An aspartate, set in a helix between a glutamate and a tyrosine, marked a surface where acidic and hydrophobic side chains lay close together. It belonged to the target, an ArnR1-like winged helix-turn-helix domain-containing protein from Sulfodiicoccus acidiphilus, against which a 120-residue nanobody was varied. Nothing was measured in a laboratory: structures and outcomes alike were computed predictions.

Target sequence: MRMLNKRELAIYLELRRKFGYLPFNIGDALSHMRPYFSPKVVLSVLRYLIKSGLVSEIDNFTFKLNDLEDYLFIDVVYPYLLRKASLRRRSQR

Starting nanobody: QVQLQESGGGLVQAGGSLRLSCAASGSGFYIIYMGWYRQAPGKQRELLASISFSGRIIYADSVKDRFTISRDNAKNTVYLQINSLKPEDTAVYYCNSGVVTDGGNRGVYWGQGTQVTVSS

A model of the two together, with the target as the first chain:
């Protein structure tokens, strides 16, 4: 999984500032982000955030943000540590 | 696959309390969050409370003074203590979880629901 770019991070954090971790519908998100980004850009970013696990789709058109630190642990830290443990076992043979 | 099973619902008088439980079972998954929703007839499903992987707790404003979420990580179980129940709390209560499964796929899972009925 690639690192979030500036646009993706800005949209995630601004939606977090507005909605916290409470459910929100897509219309409210698009309206809130309108001063900064077109609906097309926001929707494209939301699709990636869902794929990455930073956003969960609760119902059709209803979403919630997930904790950024949890995402980092699950997607970056745990996979890295498991790989380091595997390499260490091989080198000790 | 992940399965969620709610329990602890039932009939209770106004002013009473219930403790709901939700156990996540299966293999090959990590839990991103667990939470509770409810849905009354003719209404949209609403968030009540959620607890994240790291333990961040969120409550809906409508219930934050009366409901308490907690968990037991060893049992993959989340609890909802619901106090000072009112007739308007009558609903089906659903457990919800976001998970990462084997292979890194993400999914959102729901339990079957448990009925809470509050009589006046």
């Amino acid at each position: 999984m690639r690192m979030l770019n500036k646009r993706e991070l800005a949209i995630y954090l601004e939606l977090r500032r507005k909605f916290g971790y409470l459910p929100f519908n897509i219309g409210d998100a698009l309206s809130h982000m309108r001063p900064y980004f077109s609906p097309k850009v926001v929707l494209s970013v939301l699709r990636y955030l869902i794929k990455s696990g930073l956003v969960s789709e609760i119902d059709n058109f209803t979403f919630k943000l997930n904790d950024l630190e949890d995402y980092l642990f699950i997607d970056v830290v745990y996979p890295y540590l498991l790989r380091k443990a595997s390499l260490r076992r091989r080198s000790q043979r | 696959q992940v399965q969620l099973q709610e329990s602890g619902g039932g009939l209770v008088q106004a002013g009473g309390s219930l403790r709901l439980s939700c156990a996540a079972s299966g293999s090959g998954f990590y839990i991103i969050y667990m939470g509770w929703y409810r849905q009354a007839p003719g209404k949209q499903r609403e968030l009540l409370a959620s607890i994240s992987f790291s333990g961040r707790i969120i409550y809906a404003d409508s219930v934050k003074d009366r409901f308490t979420i907690s968990r037991d990580n060893a049992k993959n179980t989340v609890y909802l203590q619901i106090n000072s129940l009112k007739p308007e709390d009558t609903a089906v209560y659903y457990c919800n979880s976001g998970v990462v499964t084997d292979g890194g796929n993400r999914g959102v899972y729901w339990g079957q629901g448990t009925q809470v009925t509050v009589s006046s």

Residues were numbered sequentially along each chain, not by an antibody convention. Each candidate carried one substitution, chosen by a script and made in the parent sequence, meaning the best design up to that point.

The first candidate carried Y33R in CDR1. The starting nanobody could not be placed reliably on the target, so the tyrosine had no known partners. The complex with the Y33R variant was predicted to hold together less tightly than that with the parent sequence. Its placement was also uncertain, leaving no contacts to explain the loss, and the tyrosine stayed.

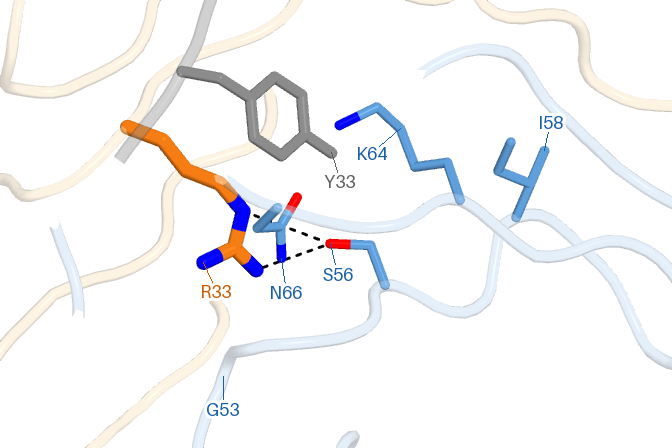
Y33R, with the old side chain in gray, the new one in orange, and target residues G53, S56, I58, K64 and N66 in blue. These views use one predicted model apiece and draw its polar contacts as dashes; the text goes by what most predictions agree on, which may be fewer bonds.

S52V exchanged a small hydroxyl-bearing side chain in CDR2, likewise without assignable contacts, for a branched hydrophobic one. For this variant, predicted affinity fell relative to the parent sequence. No dependable binding mode emerged to show why, and the substitution was dropped.

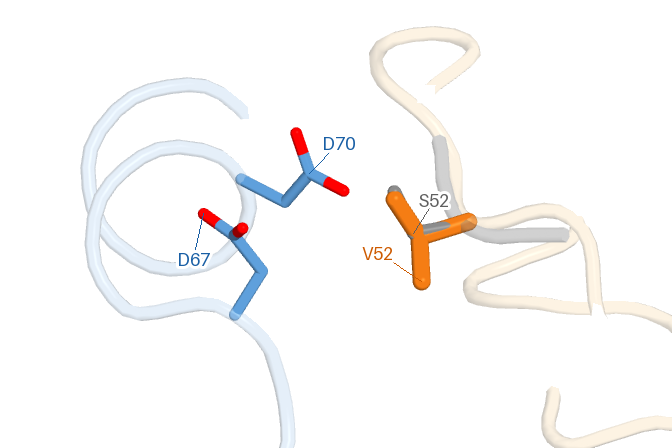
Binder substitution S52V, with target residues D67 and D70.

F53W enlarged the neighboring aromatic residue, whose partners were also unknown. The variant was predicted to be roughly affinity-preserving. The tryptophan lay against target D70, F73 and I74, with a backbone hydrogen bond to D70. This helical patch could apparently accommodate a large ring, but with no clear gain the phenylalanine was retained.

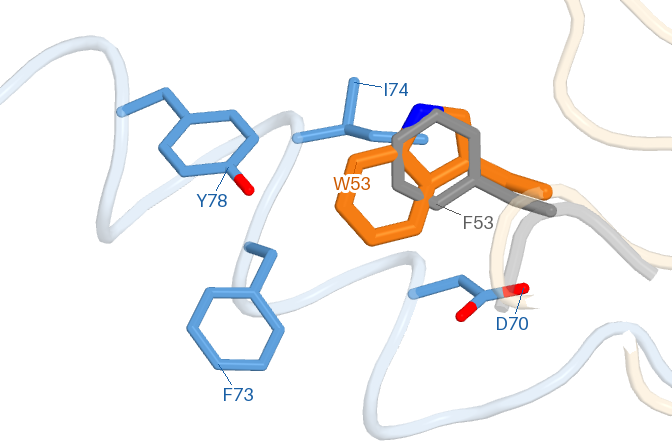
F53W, with target residues D70, F73, I74 and Y78.

Through Y59M the binder was modified at another CDR2 position with no established contacts, and its expected affinity held about steady. The nanobody still lacked a well-defined position, so little could be learned about either side chain. The parent sequence was unchanged.

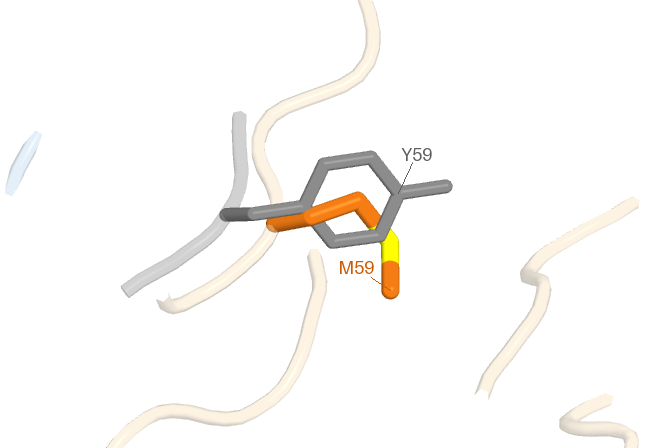
Y59M, with no target residue near enough to be drawn.

Y33W put a larger aromatic in place of the CDR1 tyrosine, whose contacts remained undefined. Predicted binding went up. The tryptophan formed hydrogen bonds with target S56 and N66 and rested against S56 and K64. An indole offers a broad, rigid face together with a hydrogen-bond donor, which probably suited these strand and loop residues better than either the smaller tyrosine ring or a flexible arginine. Y33W entered the parent sequence.

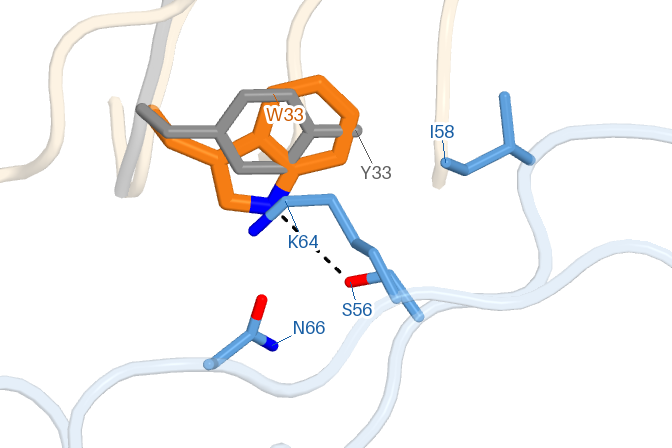
Y33W, with target residues S56, I58, K64 and N66.

S54R replaced a CDR2 serine that was linked to target D70 by both side-chain and backbone hydrogen bonds. The computed affinity was classed as improved. The arginine formed salt bridges with target E69 and D70 and lay along D70 and F73, suggesting that a long cation complemented this acidic stretch better than a short neutral group.

The nanobody also shifted. Binder I32 came against target D70 and Y71, while binder W33 gave up target S56 and K64 and settled against N66, so some of the gain may have come from the new seating. S54R was carried forward with Y33W.

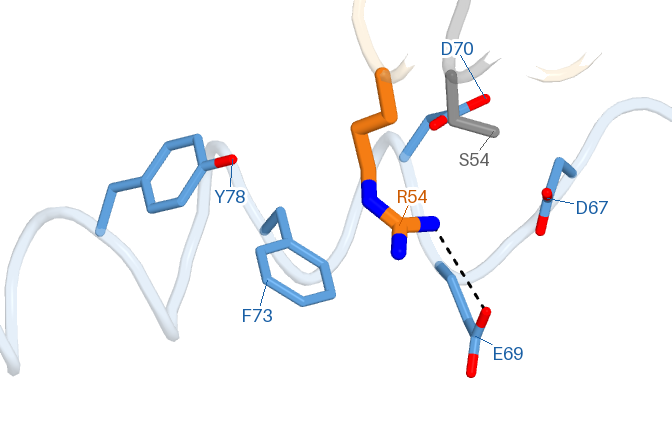
S54R, with target residues D67, E69, D70, F73 and Y78.

F53H altered a phenylalanine that now lay against target D70, I74 and Y78. The modelled complex with this variant was far less tight than that with the parent sequence. Histidine still touched target D70 and I74 and had a backbone hydrogen bond to D70, but it did not reach Y78. Binder I32 lost target D70 and Y71, and binder W33 moved from target N66 toward S56 and I58. The smaller, more polar ring was probably a poor cover for the hydrophobic part of the helix, and it was not kept.

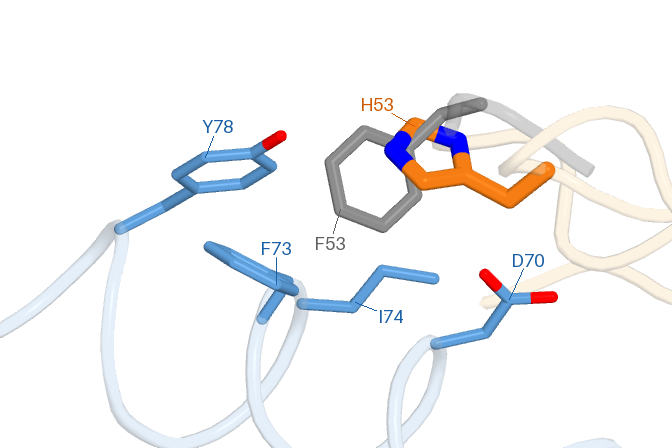
F53H, with target residues D70, F73, I74 and Y78.

F53R put a charged chain in place of the same ring, between target D70, I74 and Y78. Predicted affinity fell relative to the parent sequence. The arginine only grazed target D70 and I74, the nanobody moved, and binder I32 came away from target D70, Y71 and I74. Although arginine had helped one position along, position 53 seemed to need a nonpolar face more than a charge, and F53 remained.

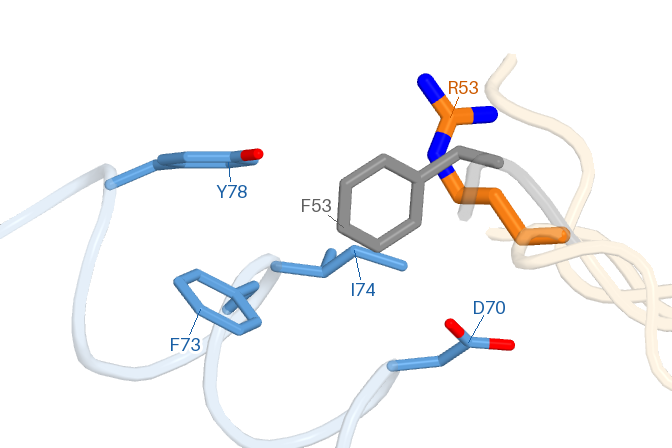
F53R, with target residues D70, F73, I74 and Y78.

G98N added a side chain to a CDR3 glycine that made only glancing contact with target Y71. The variant was predicted to be strongly affinity-lowering, and the nanobody could no longer be positioned with confidence. Glycine fits tight spaces and permits unusual backbone angles. Either property might have mattered, but there were no contacts to decide the question, and the candidate was discarded.

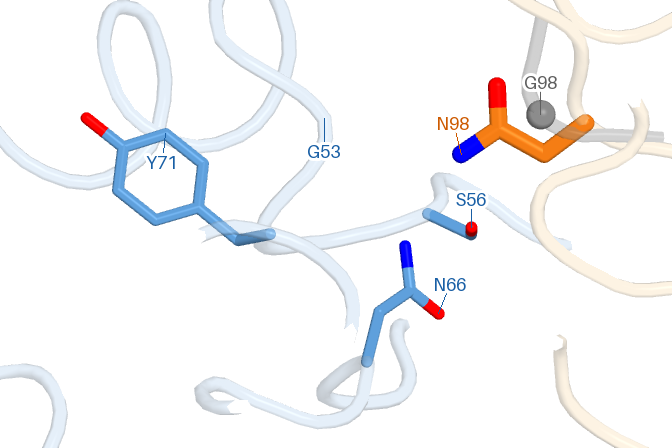
G98N, with target residues G53, S56, N66 and Y71.

Through R106M the binder lost a CDR3 arginine that formed a salt bridge with target D75 and touched target M1, S52 and Y71. Its expected affinity fell. The methionine lay against target G53 and S56 instead, and the whole nanobody shifted, taking binder I32 off target D70 and Y71. A long side chain without the charge apparently could not secure this edge of the interface, so the arginine stayed.

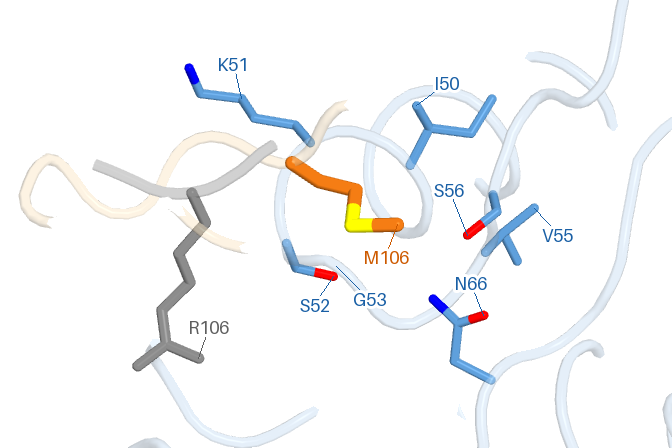
R106M, with target residues I50, K51, S52, G53, V55, S56 and N66.

Y30P changed a CDR1 tyrosine that had no persistent contact with the target. Predicted binding went down. Proline found no lasting partner either, although binder F53 and R54 gained backbone hydrogen bonds to target D70, and R54 also came against target E69. The contacts did not explain the loss, which may have reflected proline's restriction of the loop backbone. The tyrosine was retained.

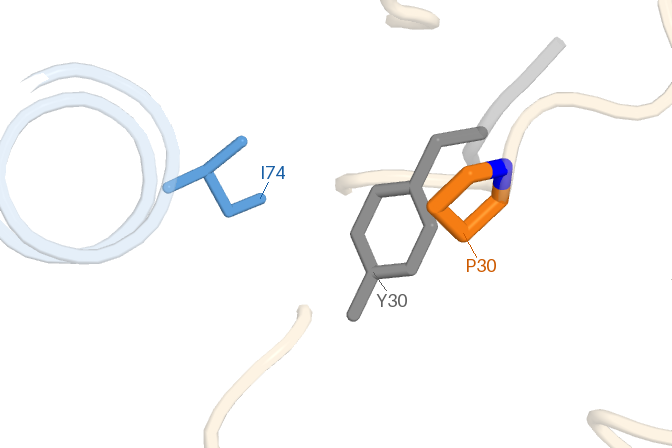
Y30P, with target residue I74.

I32M replaced a branched CDR1 side chain that sat against target D70, Y71 and I74. The computed affinity was classed as greatly improved. Methionine touched the same residues, but its neighbors adjusted: binder W33 regained contact with target K64 and gained a hydrogen bond to N66, and binder F53 gained a backbone hydrogen bond to target D70. In exchange, W33 lost a hydrogen bond to target Y71, and binder R45 and L47 left target I58 and K64, respectively.

The unbranched, flexible methionine plausibly followed the helix surface more closely and let the surrounding residues settle. I32M joined Y33W/S54R in the parent sequence.

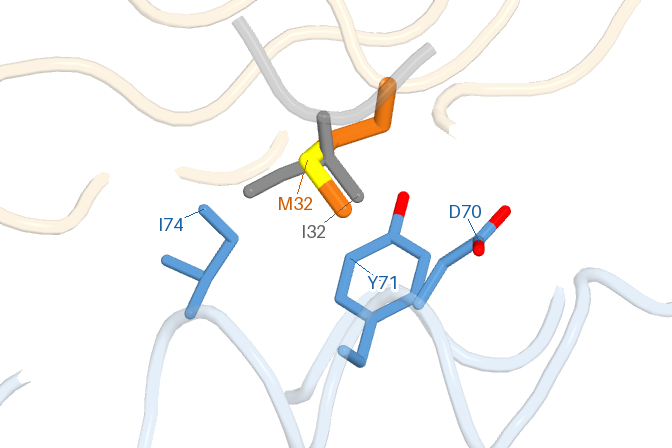
I32M, with target residues D70, Y71 and I74.

V100F enlarged a CDR3 valine that only brushed target Y71. The complex with this variant was predicted to be less tight than that with the parent sequence. The ring did reach target G53, Y71, I74 and D75, but binder W33 moved from target N66 toward S56, and binder M32 picked up target N66. The added bulk may have disturbed the fit of CDR1, or placed a nonpolar group unfavorably beside the charge of target D75. Valine was kept.

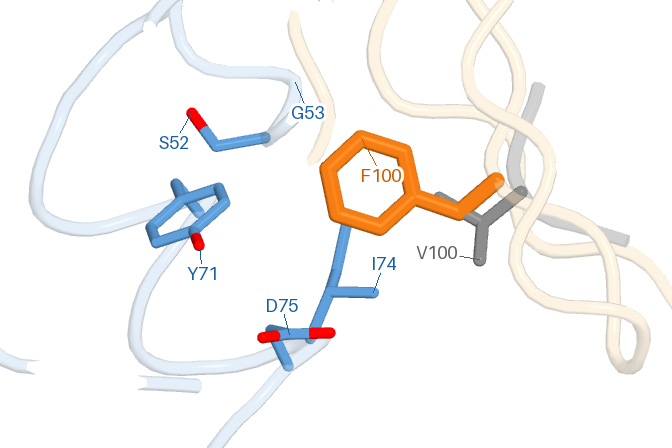
V100F, with target residues S52, G53, Y71, I74 and D75.

R54K exchanged one cation for another where the arginine by now formed salt bridges with target D67, E69 and D70 and lay against E69, D70 and F73. Predicted affinity fell steeply relative to the parent sequence. Lysine still paired with target D67 and E69 and touched D70, but it lost the D70 salt bridge and the packing against E69 and F73. Arginine's flat guanidinium group can donate hydrogen bonds in several directions, and it probably spanned the acidic cluster in a way that neither lysine nor the original serine could. R54 stayed.

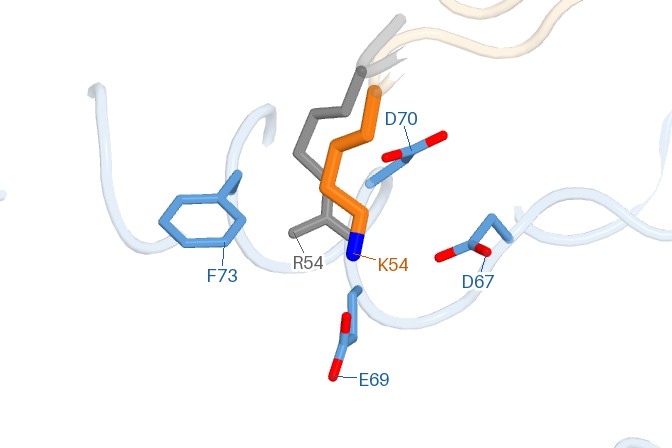
R54K, with target residues D67, E69, D70 and F73.

R56K made the same exchange at a CDR2 arginine that rested on target Y21 and formed a salt bridge with target D67. The variant was predicted to be strongly affinity-lowering. Lysine kept the Y21 contact but lost the salt bridge, while binder W33 gained contact with target S56. The reach and shape of arginine seemed necessary to engage the ring and the carboxylate together, and the substitution was dropped.

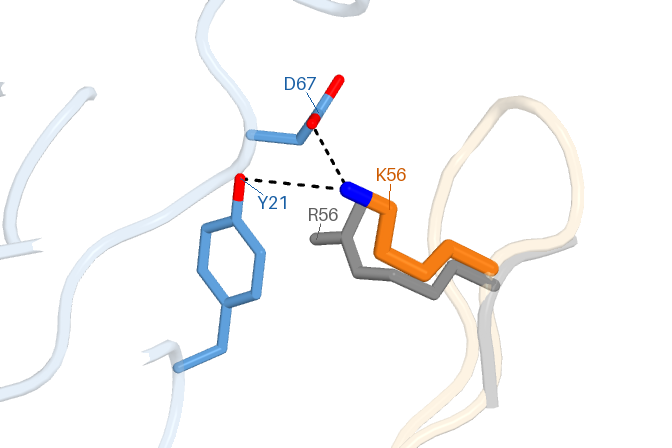
R56K, with target residues Y21 and D67.

F53R was then tried in the parent sequence containing M32, where the phenylalanine lay against target D70 and I74 and had a backbone hydrogen bond to D70. With the binder modified in this way, its expected affinity fell sharply. The arginine scarcely reached target D70, and the adjacent binder R54 lost its salt bridge to that residue. The ring therefore appeared both to cover target I74 and to help position its charged neighbor, and it was retained.

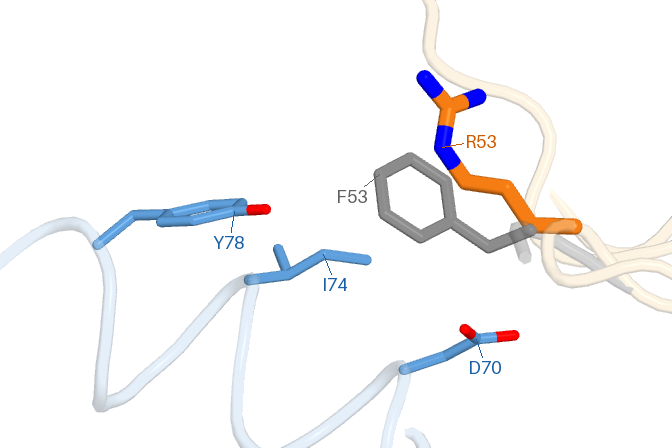
F53R, with target residues D70, I74 and Y78.

The best design overall was I32M/Y33W/S54R. It was predicted to bind far better than the starting nanobody, and its interface was modelled with confidence.

Final sequence: QVQLQESGGGLVQAGGSLRLSCAASGSGFYIMWMGWYRQAPGKQRELLASISFRGRIIYADSVKDRFTISRDNAKNTVYLQINSLKPEDTAVYYCNSGVVTDGGNRGVYWGQGTQVTVSS

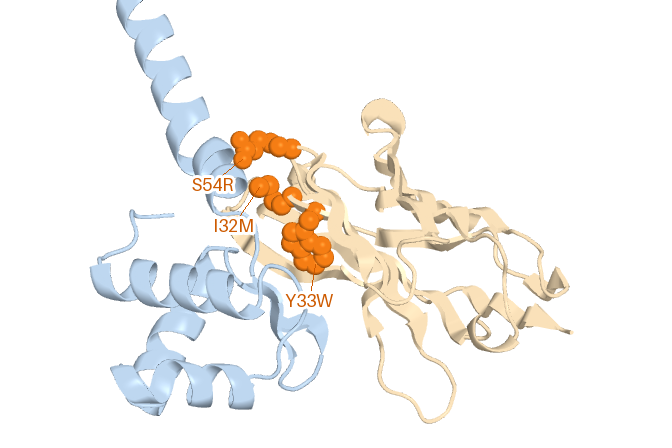
The whole final complex, with the target in pale blue, the binder in pale orange and the side chains of I32M/Y33W/S54R as orange spheres.

The predictions favored a binder that surrounded target D70 and matched both the acidic and the hydrophobic character of the site. On the acidic side they favored arginines: binder R54 for target D67, E69 and D70, binder R56 for target D67 and Y21, and binder R106 for target D75. Binder S52 added a hydrogen bond to target D70. For close packing they favored a flexible methionine at binder position 32 against target Y71 and I74, a nonpolar aromatic ring at 53 over target I74, and a tryptophan at 33 against target K64 and N66. Around this core, binder Y30 met target I74, binder I58 met target Y21, binder L47 met target P23, and binder Y37 and W110 met target I58, although the worth of these outer contacts was not isolated.

The predictions disfavored lysine at binder position 54 or 56, a neutral methionine at 106, and histidine or arginine at 53, as well as arginine at 33 and valine at 52 in the starting nanobody. They also argued against proline at 30 and against the larger side chains tried at 98 and 100, even where the extra bulk touched more of the target.